# Nanobody edits against a Colwellia DUF5335 family protein

The nanobody covers a surface built from a helical stretch, neighbouring strands and the proline-rich C-terminal loop of its target, a DUF5335 family protein from an unclassified Colwellia. All structures and binding effects here are computed by a predictive model, not measured.

Target sequence: MTKYEIEPFNWQYLLNQLSIELENKTIHVEIIGESIGDLFKARDMTLIELIYDNKKDTVKIVCDHLVHLIKSPLTISFQQDQGVMNAIEILDDNVKKNVVKFKDPFLVPRP

Starting nanobody: EVQLVESGGGLVQAGGSLRLSCVASGIISVFNPLAWYRQPPGNERDWVATISVFETDYADSVKGRFTVSRDNAKNTLYLQMNSLEPEDTATYYCWDARRQIWGQGTLVTVSS

Predicted structure:
Amino acid sequence: MTKYEIEPFNWQYLLNQLSIELENKTIHVEIIGESIGDLFKARDMTLIELIYDNKKDTVKIVCDHLVHLIKSPLTISFQQDQGVMNAIEILDDNVKKNVVKFKDPFLVPRP
Amino acid sequence: EVQLVESGGGLVQAGGSLRLSCVASGIISVFNPLAWYRQPPGNERDWVATISVFETDYADSVKGRFTVSRDNAKNTLYLQMNSLEPEDTATYYCWDARRQIWGQGTLVTVSS
Repeated sequence: MTKYEIEPFNWQYLLNQLSIELENKTIHVEIIGESIGDLFKARDMTLIELIYDNKKDTVKIVCDHLVHLIKSPLTISFQQDQGVMNAIEILDDNVKKNVVKFKDPFLVPRP
Repeated sequence: EVQLVESGGGLVQAGGSLRLSCVASGIISVFNPLAWYRQPPGNERDWVATISVFETDYADSVKGRFTVSRDNAKNTLYLQMNSLEPEDTATYYCWDARRQIWGQGTLVTVSS
């Protein structure tokens, strides 16, 4: 498993592109505390919108049964395993890991 | 249906430079890696370079001489080739990994 931390100047662009890739796809949302483990899980959500609002410094995740706002994100990282993009991780200002897992990961094949 | 069209090939002297272009007829996801391959006369296609959303990668034979880049607004993949050598003579193809399609190729001939 490889994590790719993306530069803050690319957050808006790359999250917008990811939102297009995952439109109406099934995702899972987990929030993991540094010392406590799983704080929240929502499974089998249909993604409507995933954006970074640079004016409000906020990641917004809109699903069919959930709206999740992550204010002042510290890092945003893409997770890849063996040529498959399967999740993003957003570390918030309370050092919680907000993980969005893709039920149907998408291929990032190599030649 | 997406089509890939390469251009920019030609005859160049050793030590020279060329820039190849590959234009796609439709939008290609930023998460869809694109690649350059080349086929020397009478040989199989060899991988040259790949550009993905997070990184670029090159065959050892071209590292430091070739640079792959991508302009998503123009649906165009580029290959800047510097310090060309006679062994770089080949037909160059672009490759869309998700669709598994090739362009028609552009011929590069490097004379000594």

Numbering is sequential along each chain, not an antibody scheme. Each mutant is compared with the parent sequence, meaning the best design so far.

## 1. P33A

Pro33 in the binder's CDR1 rests against target Val108 and Pro109. Replacing it with alanine is predicted to impair binding. Ala33 keeps only Pro109, which binder Thr50 now also touches. Losing the ring probably costs nonpolar contact and loop rigidity.

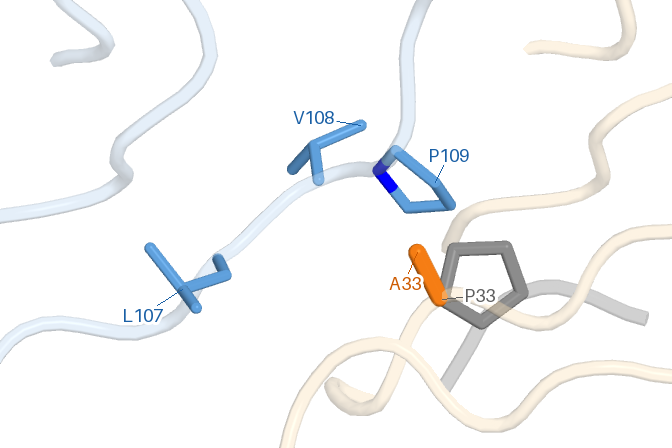
P33A beside target Leu107, Val108 and Pro109, with the old side chain gray, the new one orange and target residues blue. Only one of the repeated predictions is pictured each time, with dashes for its possible hydrogen bonds; some don't hold up in repeat predictions, and the text doesn't count them.

## 2. F31N

CDR1's Phe31 sits among target Gln17, Leu18, Phe78 and Phe106. With asparagine there, predicted binding is much weaker. The model cannot place the binder reliably, plausibly because a small polar amide suits this largely hydrophobic pocket poorly.

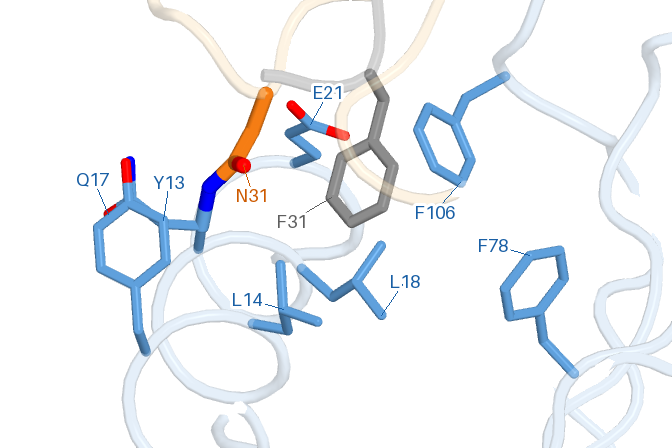
F31N among target Gln17, Leu18, Phe78 and Phe106.

## 3. F31L and P33A

Here leucine replaces the pocket's Phe31, and alanine replaces Pro33 beside target Val108 and Pro109. The pair is predicted to improve binding and becomes the parent sequence.

Leu31 retains Gln17, Leu18 and Phe106 but not Phe78, while Ala33 touches Val108. Binder Ser29, Val30 and Ala35 gain packing with target Glu21, Tyr13 and Pro109, respectively. Since P33A alone was unfavorable, leucine probably helps the loop settle, though it may need the alanine to do so.

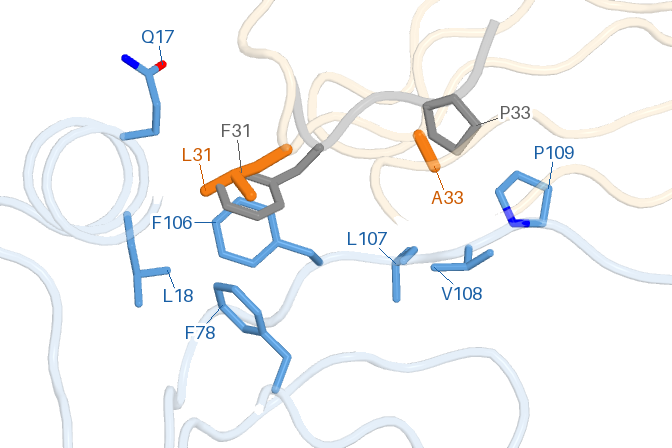
F31L and P33A with target Gln17, Leu18, Phe78, Phe106, Val108 and Pro109.

## 4. R98N

Arg98 in CDR3 forms salt bridges with target Glu21 and Asp104, hydrogen-bonds to their backbones and that of Pro105, and lies against Phe106. Asparagine is predicted to weaken binding sharply. It keeps Phe106 and bonds to the Leu107 backbone, but the salt bridges vanish, as does binder Ala33's contact with Val108. This acidic patch seems to need a long, positive side chain.

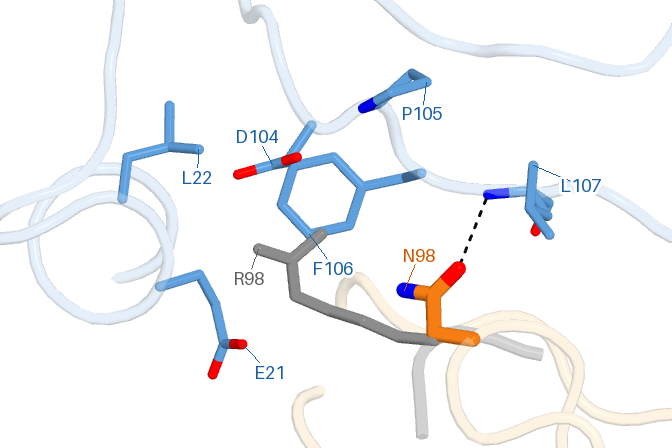
R98N near target Glu21, Asp104, Pro105, Phe106 and Leu107.

## 5. V30F

CDR1's Val30 leans on Tyr13 and Gln17 of the target helix. The predicted effect of phenylalanine is strongly negative. Phe30 exchanges Gln17 for Leu14, and binder Trp95 now meets Pro109. The larger ring may shift how the nanobody sits.

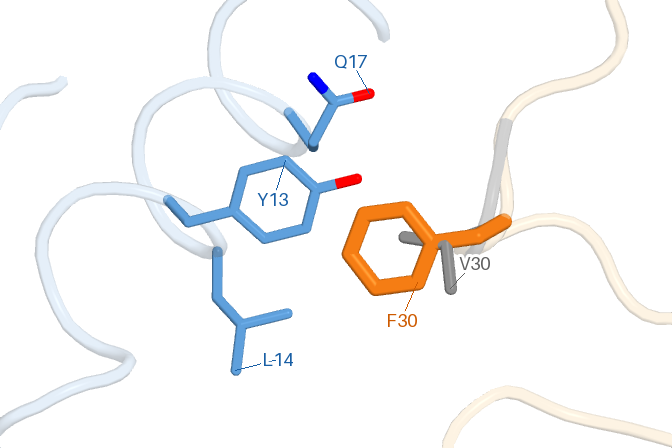
V30F against target Tyr13, Leu14 and Gln17.

## 6. T50I

Thr50 in CDR2 hydrogen-bonds to the backbone of target Pro109. Isoleucine is predicted to impair binding greatly.

Ile50 contacts Val108 and Pro109 but has no hydroxyl for that bond. Binder Phe54 and Trp95 gain contacts, yet Ala35 leaves Pro109, Glu55 loses its hydrogen bond to Tyr4, and Arg98 approaches the target's similarly charged Lys25. Extra packing apparently cannot replace a well-placed polar bond.

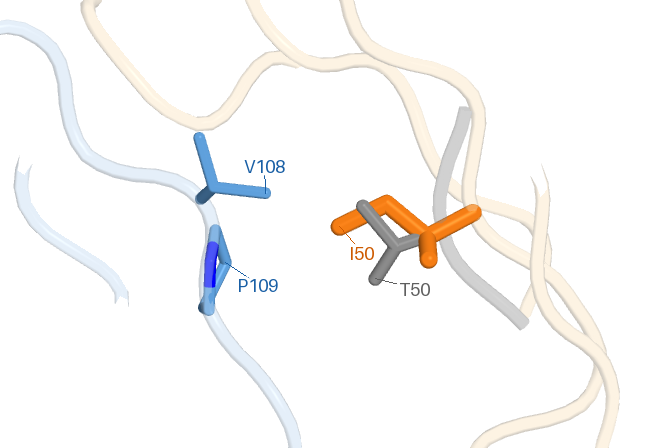
T50I beside target Val108 and Pro109.

## 7. E55I

CDR2's Glu55 touches target Tyr4 and hydrogen-bonds to it. With isoleucine, predicted binding is stronger, and the edit joins the parent sequence. Ile55 gives up the bond but spans Tyr4 and Val108. A hydrocarbon side chain likely suits these neighbours better than a carboxylate, which is costly to strip of water.

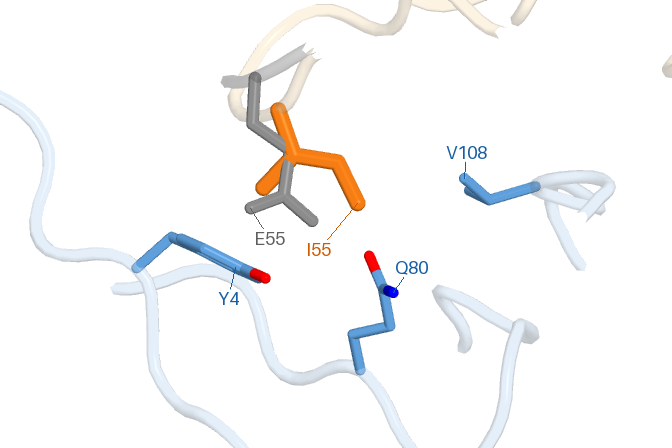
E55I with target Tyr4, Gln80 and Val108.

## 8. V30S and T50G

Serine replaces Val30, now resting on target Tyr13, and glycine replaces Thr50, which touches Pro109 and bonds to its backbone. Predicted binding is far weaker, and no dependable complex emerges. Lost packing, the missing hydroxyl at position 50, or both could be responsible.

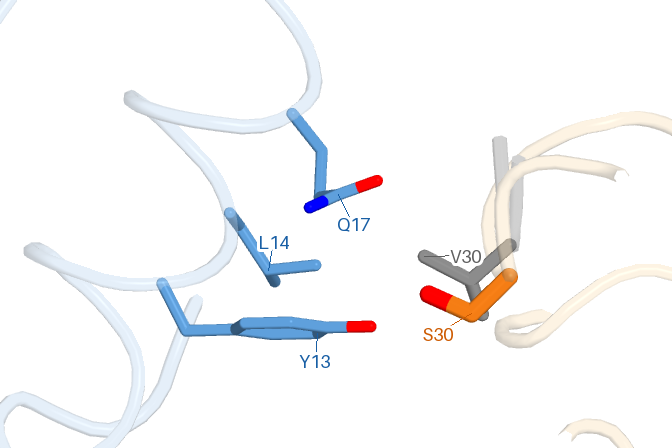
V30S laid onto the parent sequence's pose, near target Tyr13, Leu14 and Gln17.

## 9. F54N

Phe54 in CDR2 nestles against target Tyr4, Phe78 and Met85. Asparagine is predicted to weaken binding substantially. It reaches only Tyr4, and although binder Val53 picks up Phe78, Ala33 and Ala35 lose Val108 and Pro109. The ring probably anchors CDR2 on this hydrophobic patch.

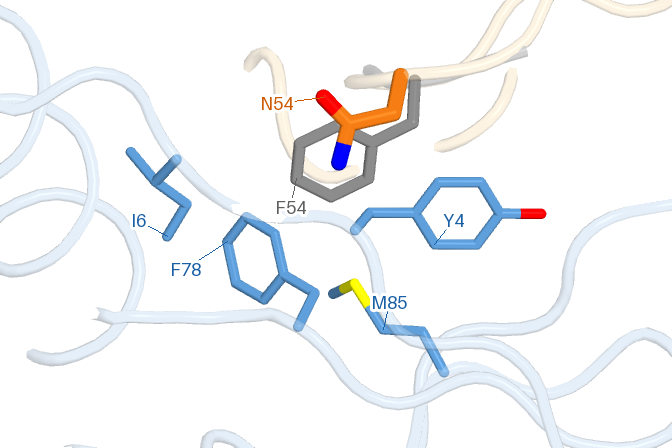
F54N near target Tyr4, Ile6, Phe78 and Met85.

## 10. N32F

CDR1's Asn32 only grazes target Glu21 and Phe106. Changing it to phenylalanine has a large negative predicted effect and leaves the binder's placement uncertain. Such light contacts do not explain this, though asparagine may help shape the loop.

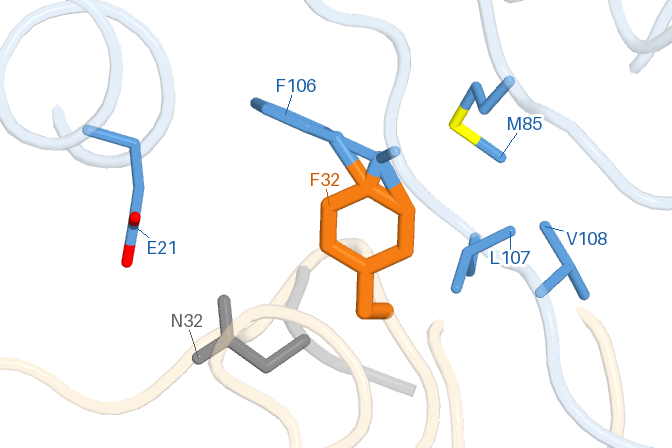
N32F near target Glu21 and Phe106.

## 11. L31V and R98N

Valine replaces Leu31, which now touches target Gln17, Leu18, Phe78 and Phe106, while asparagine replaces Arg98, the partner of Glu21 and Asp104. Together they are predicted to impair binding severely, and the model settles on no reliable arrangement. R98N was already costly alone, so this says little about valine.

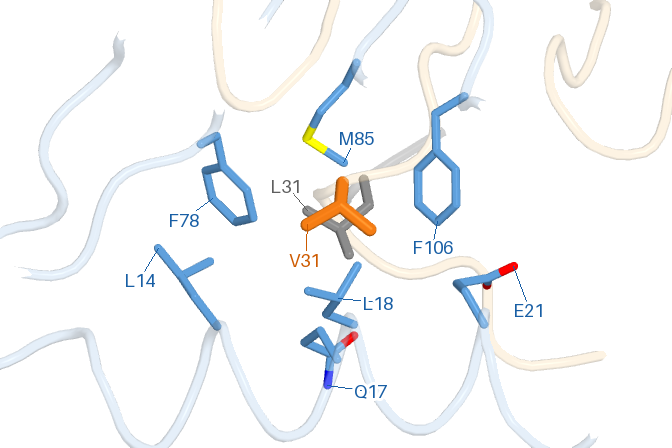
L31V among target Gln17, Leu18, Phe78 and Phe106.

## 12. S52G and F54W

In CDR2, glycine replaces Ser52, which just brushes target Val108, and tryptophan replaces Phe54 against Tyr4, Phe78 and Met85. Predicted binding is much weaker, with no trustworthy docking. Tryptophan may be too bulky, or glycine may loosen the loop, but the pair cannot separate these explanations.

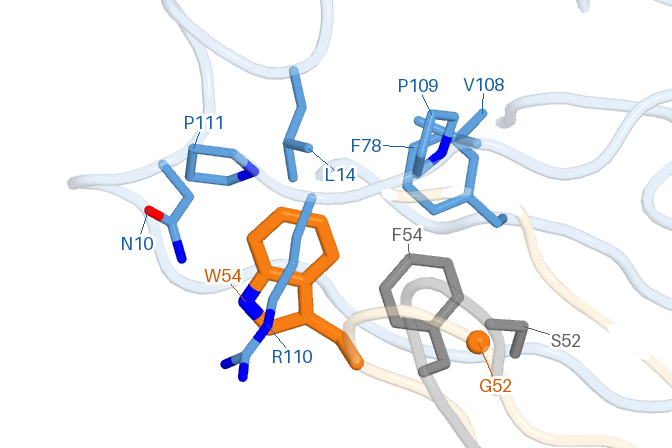
F54W and S52G with target Phe78, Val108 and Pro109.

## 13. L31F

This edit returns phenylalanine to the position where Leu31 meets target Gln17, Leu18, Phe78 and Phe106. The predicted effect is strongly negative, and the binding orientation becomes uncertain. This isolates leucine's advantage in the current background. Phenylalanine did fit the starting design, so the preference probably depends on surrounding residues as well as size.

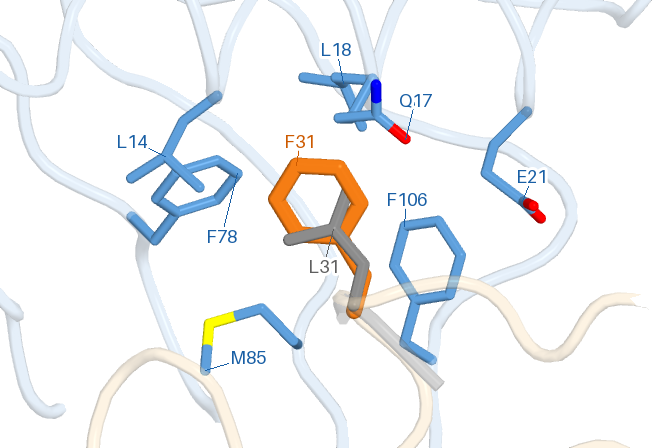
L31F among target Gln17, Leu18, Phe78 and Phe106.

## 14. A33I

Ala33 in CDR1 touches target Val108. Isoleucine is predicted to weaken binding greatly, and yields no convincing complex. Both alanine and proline have fitted here, so the space may admit only compact side chains.

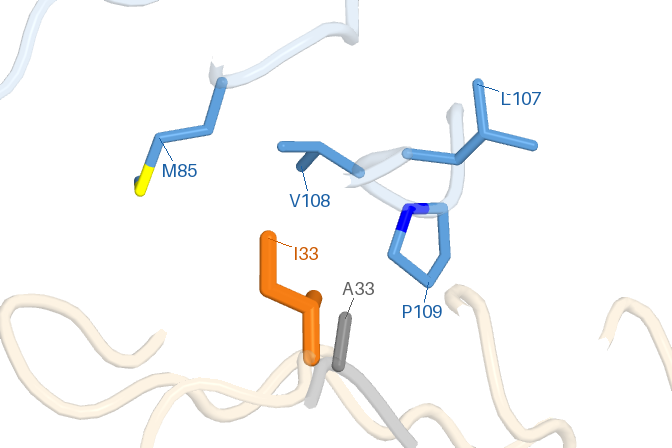
A33I near target Met85, Leu107, Val108 and Pro109.

## 15. S29R

CDR1's Ser29 lies against target Glu21. With arginine, predicted binding is far weaker and the model cannot position the binder with confidence. Despite its complementary charge, arginine may crowd the helix or compete with binder Arg98 for Glu21.

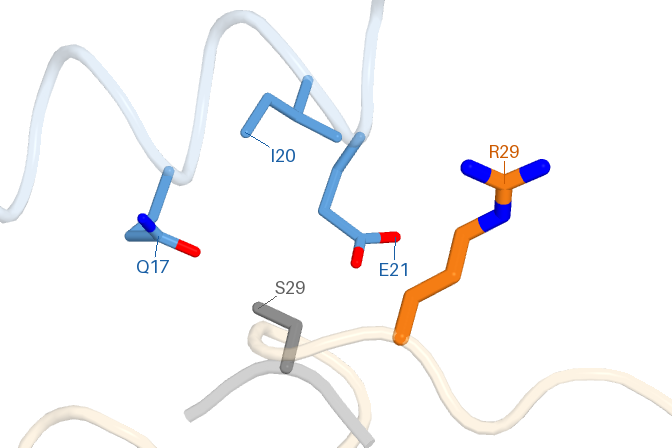
S29R beside target Gln17, Ile20 and Glu21.

## 16. S29N

The same Ser29, next to target Glu21, now becomes asparagine. This is predicted to strengthen binding, so the parent sequence takes it on.

Asn29 touches Gln17 and Glu21 and hydrogen-bonds to both the side chain and backbone of Gln17. Binder Val30 regains Gln17, Leu31 reaches Met85, and Arg98 trades its backbone bond to Glu21 for packing. A short amide appears to have the right reach for this polar stretch of helix.

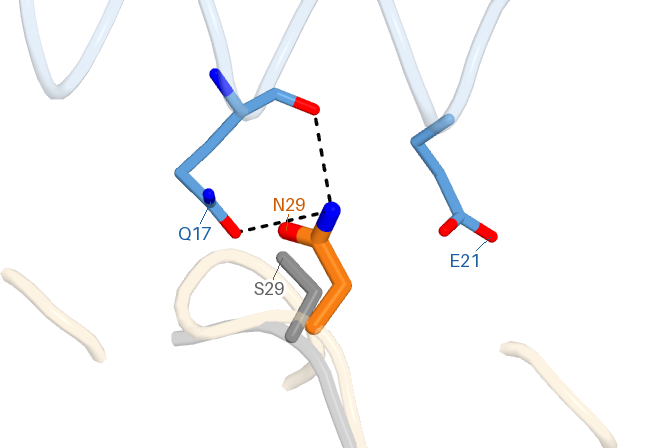
S29N with target Gln17 and Glu21.

## 17. N29Y and L31H

Tyrosine replaces Asn29, which bonds to target Gln17, and histidine replaces Leu31 among Gln17, Leu18, Phe78, Met85 and Phe106. The combination is predicted to impair binding heavily, leaving no credible docked structure. Losing the amide's bonds or putting a polar ring in the pocket could each explain it.

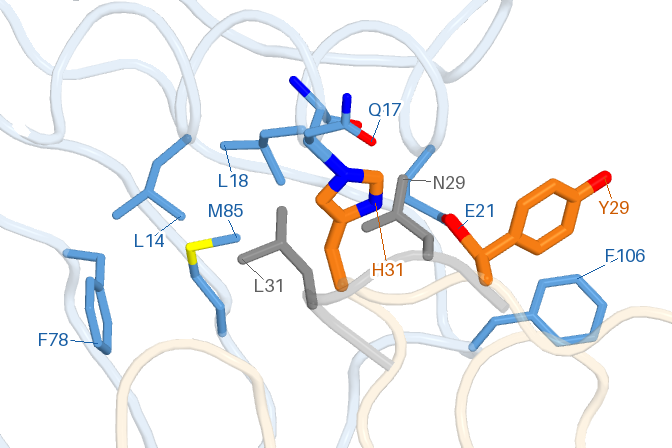
L31H and N29Y near target Gln17, Leu18, Glu21, Phe78 and Phe106.

## 18. D57W and A97R

Tryptophan replaces CDR2's Asp57, which forms a salt bridge with target Arg110, and arginine replaces CDR3's Ala97, which touches Leu107 and Pro109. The predicted effect is large and negative, with the binder's position unresolved. One edit removes a charge pair and the other puts a bulky charge against nonpolar residues, so either could be the cause.

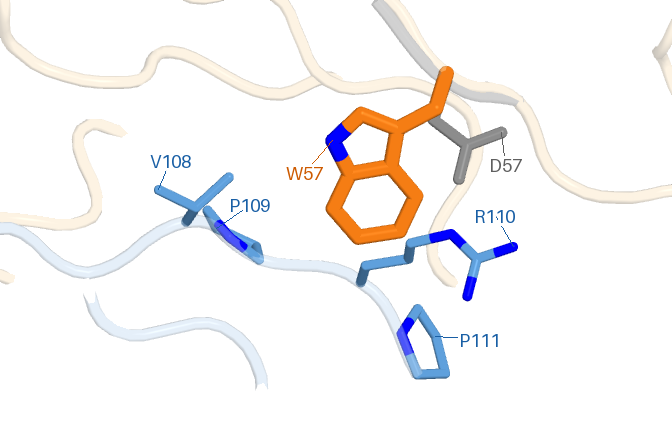
D57W laid onto the parent sequence's pose, beside target Val108, Pro109, Arg110 and Pro111.

## What this target wants from a binder

The best design is mutant 16, carrying S29N, F31L, P33A and E55I. Its predicted binding is much stronger than the starting nanobody's, and its interface is modelled with confidence.

Final sequence: EVQLVESGGGLVQAGGSLRLSCVASGIINVLNALAWYRQPPGNERDWVATISVFITDYADSVKGRFTVSRDNAKNTLYLQMNSLEPEDTATYYCWDARRQIWGQGTLVTVSS

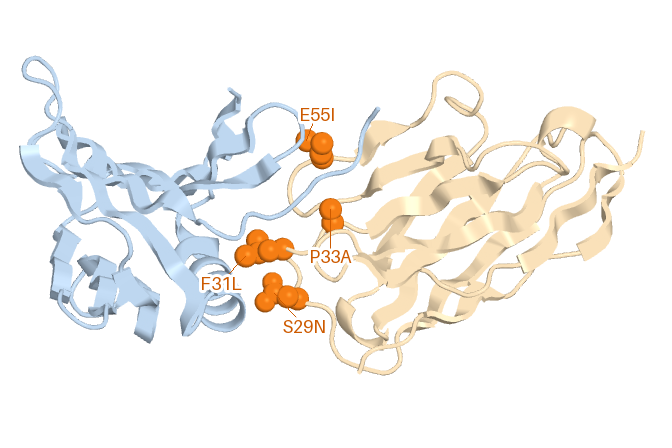
The final complex, with the target pale blue, the binder pale orange and side chains that differ from the start as orange spheres.

The predictions favor a hydrophobic centre: binder Leu31 in the pocket lined by target Leu18, Phe78, Met85 and Phe106, Phe54 against Tyr4, Phe78 and Met85, and Ile55 between Tyr4 and Val108. Modest nonpolar side chains complete the fit, with Val30 on the helix and Ala33, alongside Leu31, facing Val108.

Around that centre, they favor specific polar partners: the Asn29 amide for Gln17, the Thr50 hydroxyl for the Pro109 backbone, and the long, positive Arg98 for Glu21 and Asp104. Binder Trp47, Asp57 and Ala97 also contact the C-terminal loop, but none was changed on its own.

The predictions argue against bulky replacements at 29, 30, 32 and 33, a small polar residue at 31 or 54, and giving up the hydroxyl at 50 or the arginine at 98.